# Designing a minibinder for an LTD domain-containing protein

The target was an LTD domain-containing protein, or possibly one domain of it.

Target sequence: MRIIAALINPEGHDYGLESVTLLNTTPDSLDLDDWAIVDKNKKRAYLSGSIGAGETLRITLSGKDVQLSNKGGIITLLDRKGLKVDGVSYTKKEASRSGWTMVF

Starting binder: EFRAGRSSEVTPEEMKELLELLAKYNPEYAKNVESMFKELPEAEAQAAFRALREALEEWERRRRQ

Structure prediction before any mutation:
Amino acid sequence: MRIIAALINPEGHDYGLESVTLLNTTPDSLDLDDWAIVDKNKKRAYLSGSIGAGETLRITLSGKDVQLSNKGGIITLLDRKGLKVDGVSYTKKEASRSGWTMVF
Amino acid sequence: EFRAGRSSEVTPEEMKELLELLAKYNPEYAKNVESMFKELPEAEAQAAFRALREALEEWERRRRQ
């Protein structure tokens, strides 16, 4: 599993929520129950469902817990045991681009 | 460690090699990757191919050891 993209600053005030795109880099289907996306403030958004081998999944963040700071930050992926599987960073400059999907 | 943003191009030859390697391991995996490439915007598709190539290179390195 890898974090390949993030929409950190969605367009306008009438646009959708922040999102993170995941890729299953394994030849096996993975069950995402109890996996989590974590922001720089260590807030968690828990995942569910499954992702097939070589598939992507876009996780739309509700904003209730995890928020992607537009001043720069990190995004971490944890497995069901709470172990870090991946982590990415972005700068304030990268986060300031409205509607831009960042890739890692 | 935290990976930063990247920008790079994957050549058609590299993409073909990747798909061939994936198919040897799991044909459904290769099919899913090929479909994903057609569905994603180019920048996201390139990030996905980089991630897959890196995962396979790590597997090959471990197998040789």

All structures and outcomes here came from computer prediction, and none was measured in an experiment.

## The N-terminal loop and the helical face

The first mutant, E1Q/R3Q/A4V/E44Q, ranked about level with the starting design. In the binder's N-terminal loop, Arg3 had made a salt bridge to the target's Asp86 and backbone hydrogen bonds to its Gly87 and Ser89. Gln3 lay against target Val103 instead, and the binder's Phe2 left its site for target Trp100. The new Val4 formed a backbone hydrogen bond with target Val103, which may have offset the losses. The starting design remained the current lead.

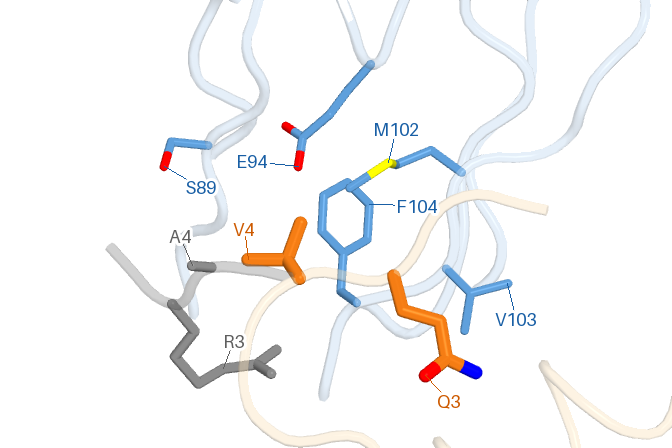
R3Q and A4V near target Met102 and Val103, with the old binder overlaid on the new pose; old side chains are gray, new ones orange and target residues blue. Only one of the repeated predictions is pictured each time, with dashes for its possible hydrogen bonds; the text counts only contacts that most of the models share.

L40T/E44Y/A47Y/A48M scored far below the current lead. On the binder's third helix, Glu44 had rested against target Ala5 and Thr101, and Ala47 against target Val103. Three larger side chains on this face may have crowded it, but the mutant could not be placed reliably, so its contacts offered no explanation.

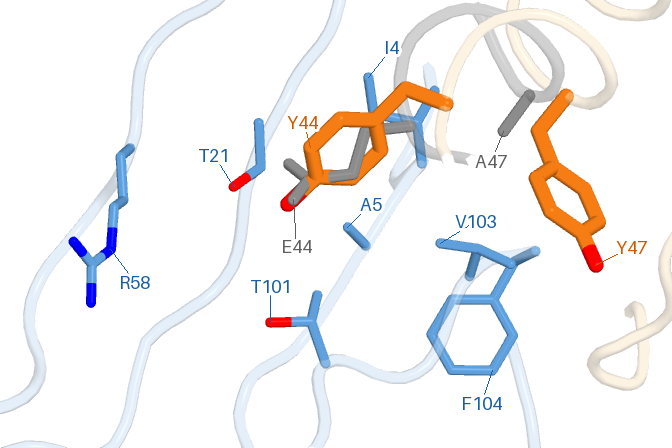
E44Y and A47Y near target Ala5, Thr101 and Val103.

F2Y/L52H was predicted to bind more weakly. The binder's Phe2 had nestled among target Ile74, Lys84, Gly87 and Val88, whereas Tyr2 lay by target Thr101. The added hydroxyl may have suited that largely nonpolar site poorly. On the third helix, His52 kept the leucine's contacts with target Leu23 and Thr25, though with a more polar side chain.

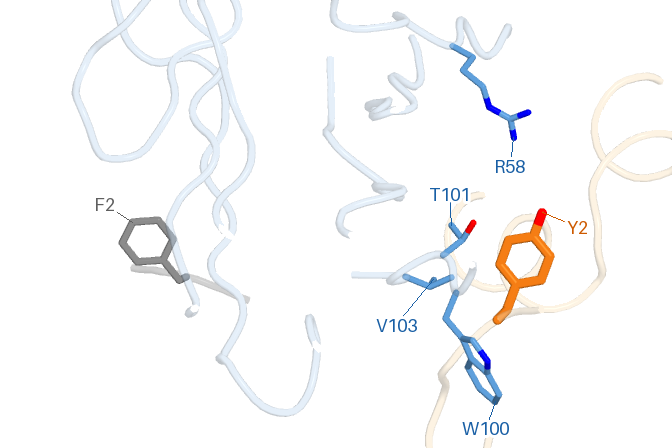
F2Y near target Trp100 and Thr101, with the old binder overlaid.

With A4M/N32G/M36F/L52F, computed binding fell steeply. The pose shifted, and Met4 reached the target's Glu94 and Met102. On the binder's second helix, Gly32 lost the asparagine's hydrogen bond to the backbone of target Ala53, while Phe36 traded target Leu23 and Thr56 for Gly54 and Glu55. Glycine tends to destabilize helices and the phenylalanines added bulk, so several causes were plausible.

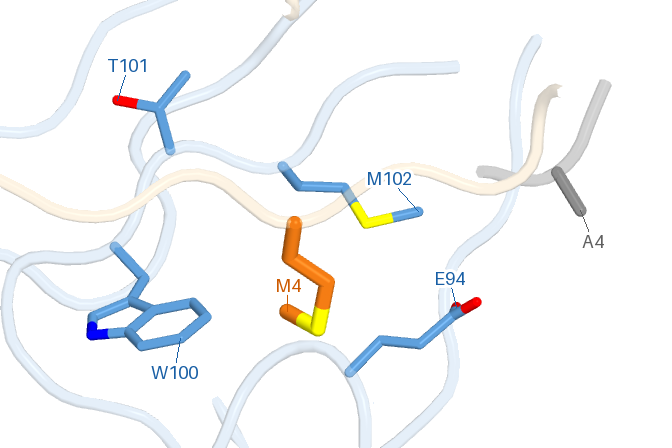
A4M near target Glu94 and Met102, with the old binder overlaid.

E1Q/G5P ranked better and became the current lead, with both edits carried forward. Gln1 kept the backbone hydrogen bond to target Lys84. The binder's Gly5 had only grazed the surface, but Pro5 settled against target Tyr90, Glu94 and Phe104. Proline offers a nonpolar ring and restricts the backbone, so it probably both filled space and steadied the loop, although it was not tested alone.

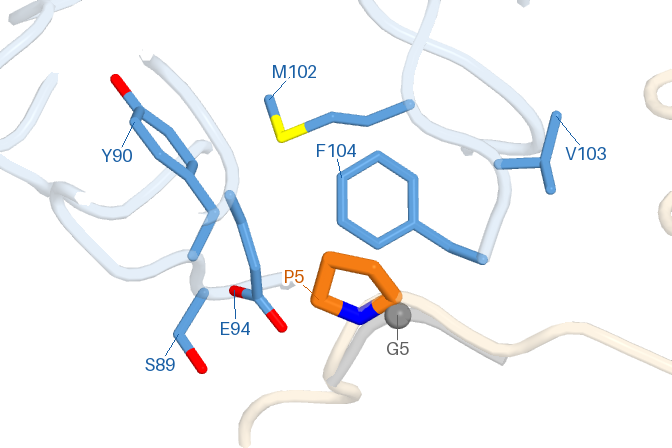
G5P beside target Tyr90, Glu94 and Phe104.

R3P/N32Y/R50F/A55V was predicted to bind far more weakly. Proline has neither a charge nor a backbone NH, and Pro3 lost the arginine's salt bridge and its pairing with the target strand. Tyr32 and Phe50 gave up hydrogen bonds to the backbones of target Ala53 and Phe104, respectively. Val55 gained contact with target Thr25, apparently little compensation.

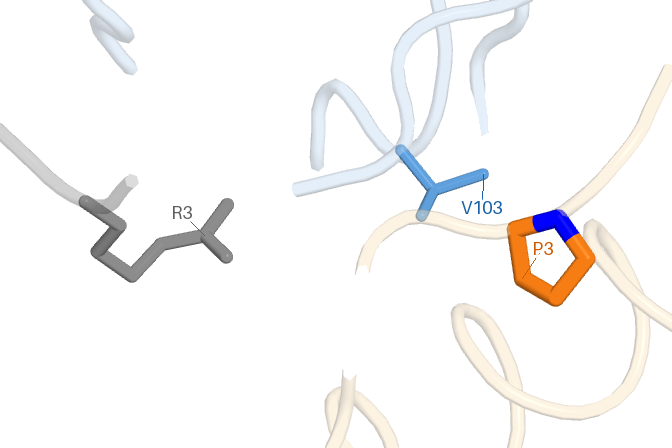
R3P near target Val103, with the old binder overlaid.

F2H/A4Y scored below the current lead. His2 stayed against target Ile74, Gly87 and Val88 but lost Lys84, and its smaller, more polar ring probably covered the site less well. Tyr4, like the alanine before it, only brushed the target's Ser89 and Phe104.

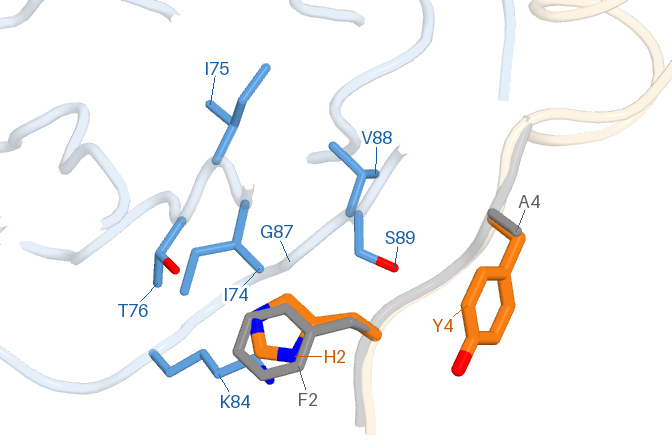
F2H and A4Y near target Ile74, Lys84, Val88 and Ser89.

## The target's Thr25–Pro27 loop and Asp86–Ser89 strand

For R3E/Y29W, computed binding went down. On the second helix, Trp29 covered target Thr25, Thr26, Pro27 and Ala53, and the tyrosine's hydrogen bond to the backbone of Thr25 gave way to one with Thr26. Glu3 made no lasting contact, and the binder's Gln1 and Phe2 lost contacts too. Repulsion from the target's Asp86 was a plausible cause.

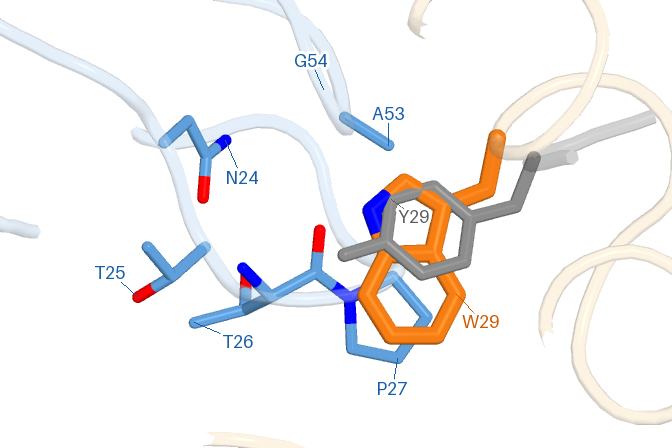
Y29W beside target Thr25, Thr26, Pro27 and Ala53.

F2V/E44I ranked far worse. Val2 retained none of the phenylalanine's contacts, the pose shifted, and the binder's Gln1 lost its hydrogen bond to target Lys84. Valine was probably too short to anchor the loop, and the new contact between the binder's Ile44 and target Ile4 did not rescue the design.

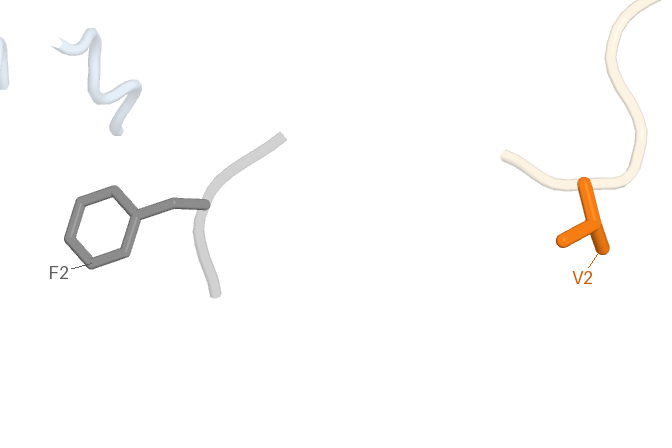
F2V with the old binder overlaid and no target residue near enough to draw.

P5S/N32W also scored far below the current lead. Ser5 touched target Met102 and Phe104 but lost the proline's contacts with Tyr90 and Glu94. Trp32 leaned on target Ala53 without the asparagine's hydrogen bond. Either a looser loop or the missing bond could have been responsible.

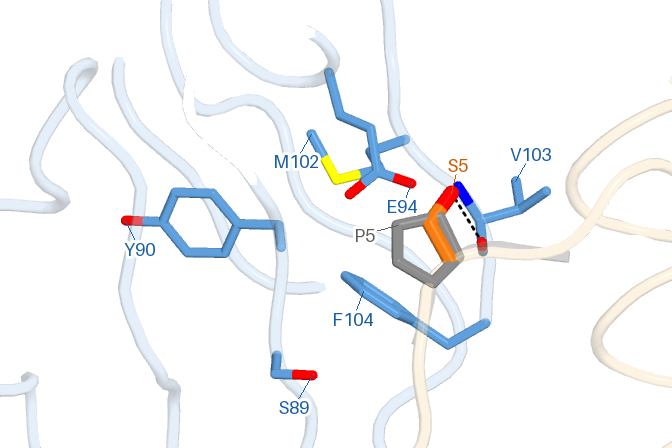
P5S near target Glu94, Met102 and Phe104.

R3H/A51S was predicted to bind more weakly. Ser51, on the third helix, kept the alanine's contact with target Arg2. His3, shorter than arginine and mostly uncharged, lost the salt bridge to target Asp86 and lay by Met102. The binder's Gln1 and Phe2 lost their usual contacts as well, suggesting that these loop residues bound as a unit.

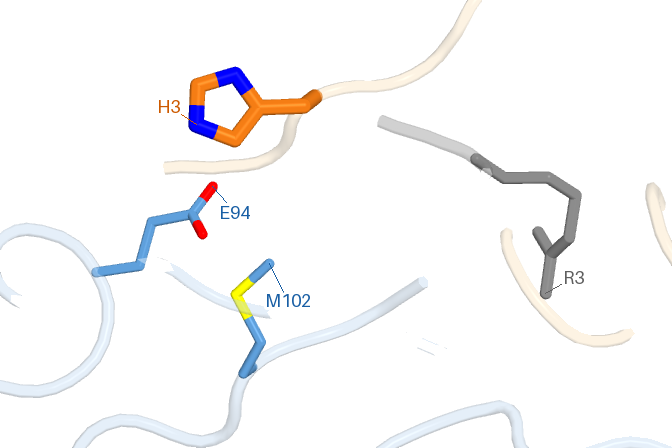
R3H near target Glu94 and Met102, with the old binder overlaid.

## The patch around target Leu23 and Gly54

M36L/L52Y brought a large drop in computed binding. Leu36 only skimmed target Thr56, which the methionine had touched. Tyr52 kept target Leu23 and hydrogen-bonded to the backbone of Gly54, but lost Thr25. Histidine, phenylalanine and tyrosine at binder position 52 had now all appeared in poorer mutants, hinting that a ring fitted less well than leucine.

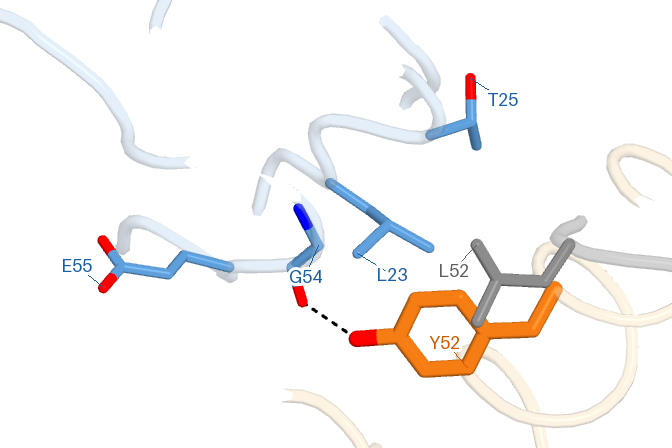
L52Y among target Leu23, Thr25 and Gly54.

## Charged contacts and the target's C-terminal segment

R3K/E54R ranked worse. Lys3 kept the positive charge yet held no stable contact, suggesting that arginine's reach and branched hydrogen-bonding group mattered too. On the third helix, Glu54 had formed a salt bridge with target Arg2, and Arg54 put a like charge there instead. Both changes could have hurt.

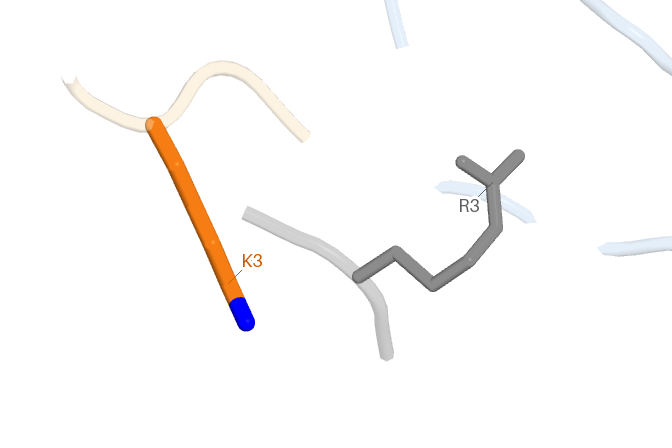
R3K with the old binder overlaid and no target residue within drawing range.

R3K/A4S/Y29R/E44M was predicted to bind far more weakly. The binder adopted a different pose, with Lys3 and Ser4 off the target. Arg29 left the tyrosine's site around target Pro27 and formed a salt bridge with target Glu94, while Met44 moved to target Thr25 and Gly54. These contacts belonged to another arrangement and said little about improving the original one.

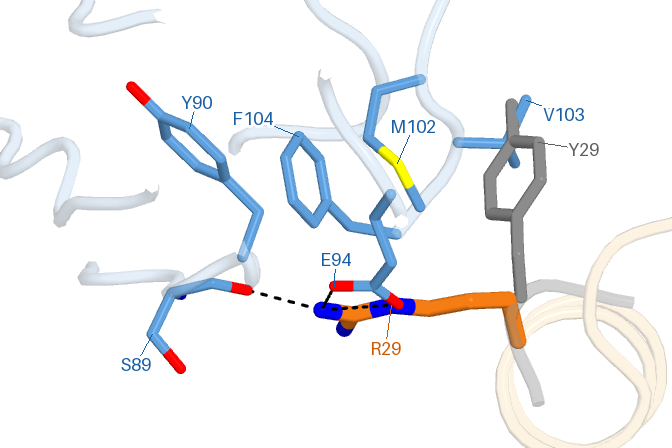
Y29R near target Ser89, Glu94 and Phe104, with the old binder overlaid.

R3W/P5N scored below the current lead. Trp3 abandoned the arginine's site and formed backbone hydrogen bonds with target Thr101 and Val103. Asn5 hydrogen-bonded to target Glu94 but lost the proline's contacts with Tyr90 and Phe104. The loop had found other partners, though apparently less favorable ones.

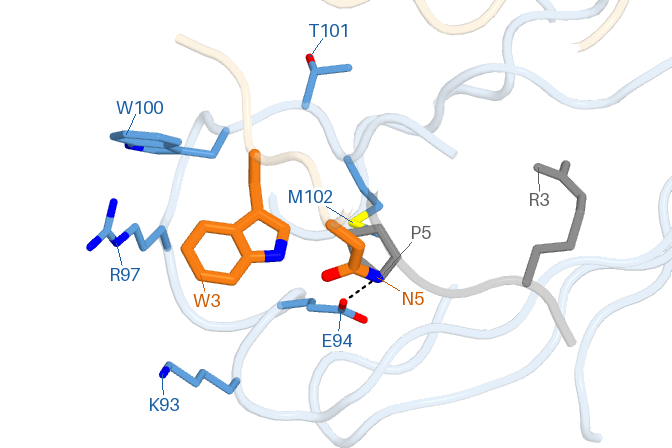
R3W and P5N near target Glu94, Thr101 and Met102, with the old binder overlaid.

## The rim of the helical face

N26S/A51S left computed binding essentially unchanged and was not kept. The binder's Asn26 had only grazed target Pro27, so Ser26 had little to lose, and Ser51 again stayed against target Arg2. This tolerance of serine suggested that R3H had been the costly edit in R3H/A51S.

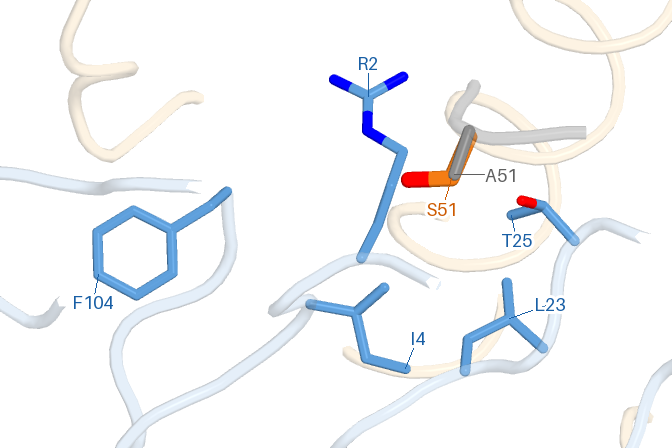
A51S beside target Arg2, Ile4 and Leu23.

Y29W/W59L was predicted to bind more tightly and became the current lead. Trp29 again spread over target Thr25, Thr26, Pro27 and Ala53 and hydrogen-bonded to the backbone of Thr26, while the binder's Asn26 gained a hydrogen bond to the backbone of target Pro27. Neither tryptophan nor leucine at binder position 59 made lasting contact. The broad indole probably suited this target loop, which pointed to R3E as the liability in R3E/Y29W, but an indirect benefit from W59L could not be excluded.

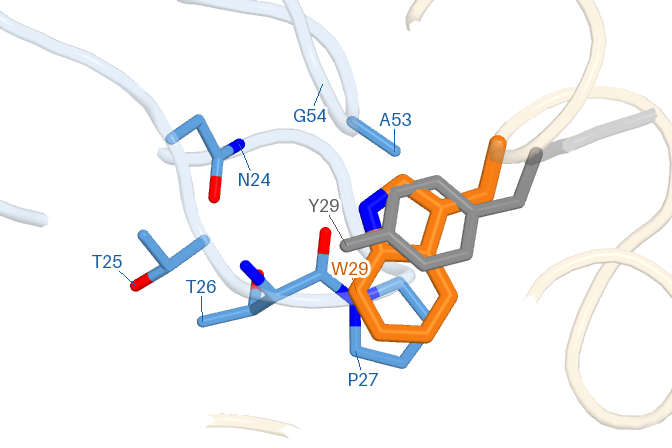
Y29W against target Thr25, Thr26, Pro27 and Ala53.

A4K/R6N/M15K/M36A scored above the current lead, and all four edits were kept. Lys4 only brushed target Ser89 and Phe104, Asn6 preserved the backbone hydrogen bond with target Val103, and binder position 15 remained away from the target. Ala36 gave up most of the methionine's contact with target Thr56, and the binder's Arg50 lost its hydrogen bond to target Phe104. The contacts did not explain the gain.

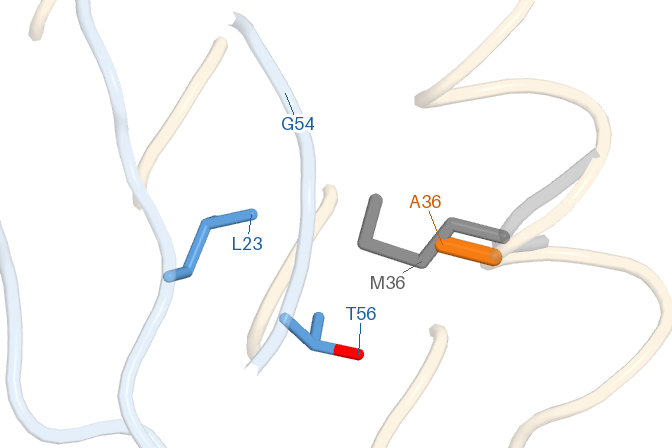
M36A near target Leu23, Gly54 and Thr56.

## What the target asks of a binder

That last mutant was the best overall. It carried E1Q/A4K/G5P/R6N/M15K/Y29W/M36A/W59L, had a confidently modelled interface and ranked far above the starting design.

Final binder: QFRKPNSSEVTPEEKKELLELLAKYNPEWAKNVESAFKELPEAEAQAAFRALREALEELERRRRQ

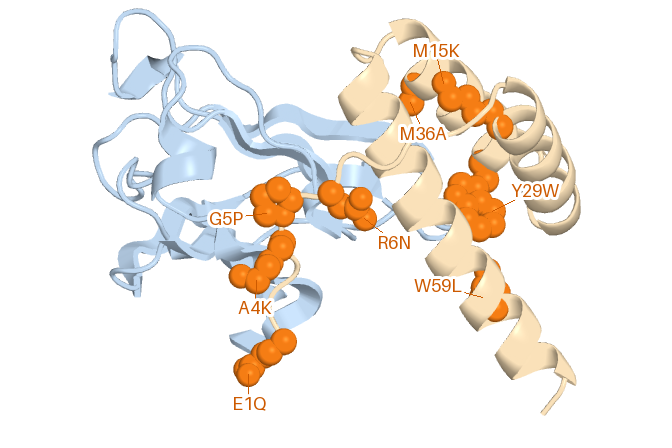
The final complex, with the target pale blue, the binder pale orange and side chains that differ from the start as orange spheres.

The predictions favored an N-terminal loop laid along the target's Gly87–Ser89 strand. It was held by Phe2 against target Ile74 and Val88, Arg3 paired with target Asp86, and a rigid Pro5 against target Phe104. Every replacement of Arg3 lost its contacts, and only one such mutant held level. Binder positions 1 and 6 made backbone hydrogen bonds and accepted other polar side chains.

On the helices, the predictions favored a broad aromatic at position 29 over the target's Thr25–Pro27 loop, Asn32 bonded to the backbone of target Ala53, an aliphatic Leu52 against target Leu23, and an acidic Glu54 opposite target Arg2. Small residues sufficed at binder positions 36, 47 and 51.

The changes to avoid were a polar or short residue at binder position 2, reversed charges at 3 or 54, loss of Pro5 or Asn32, and bulky rings at 44, 47 or 52. Because every mutant combined several edits, these preferences remained inferences about predicted binding.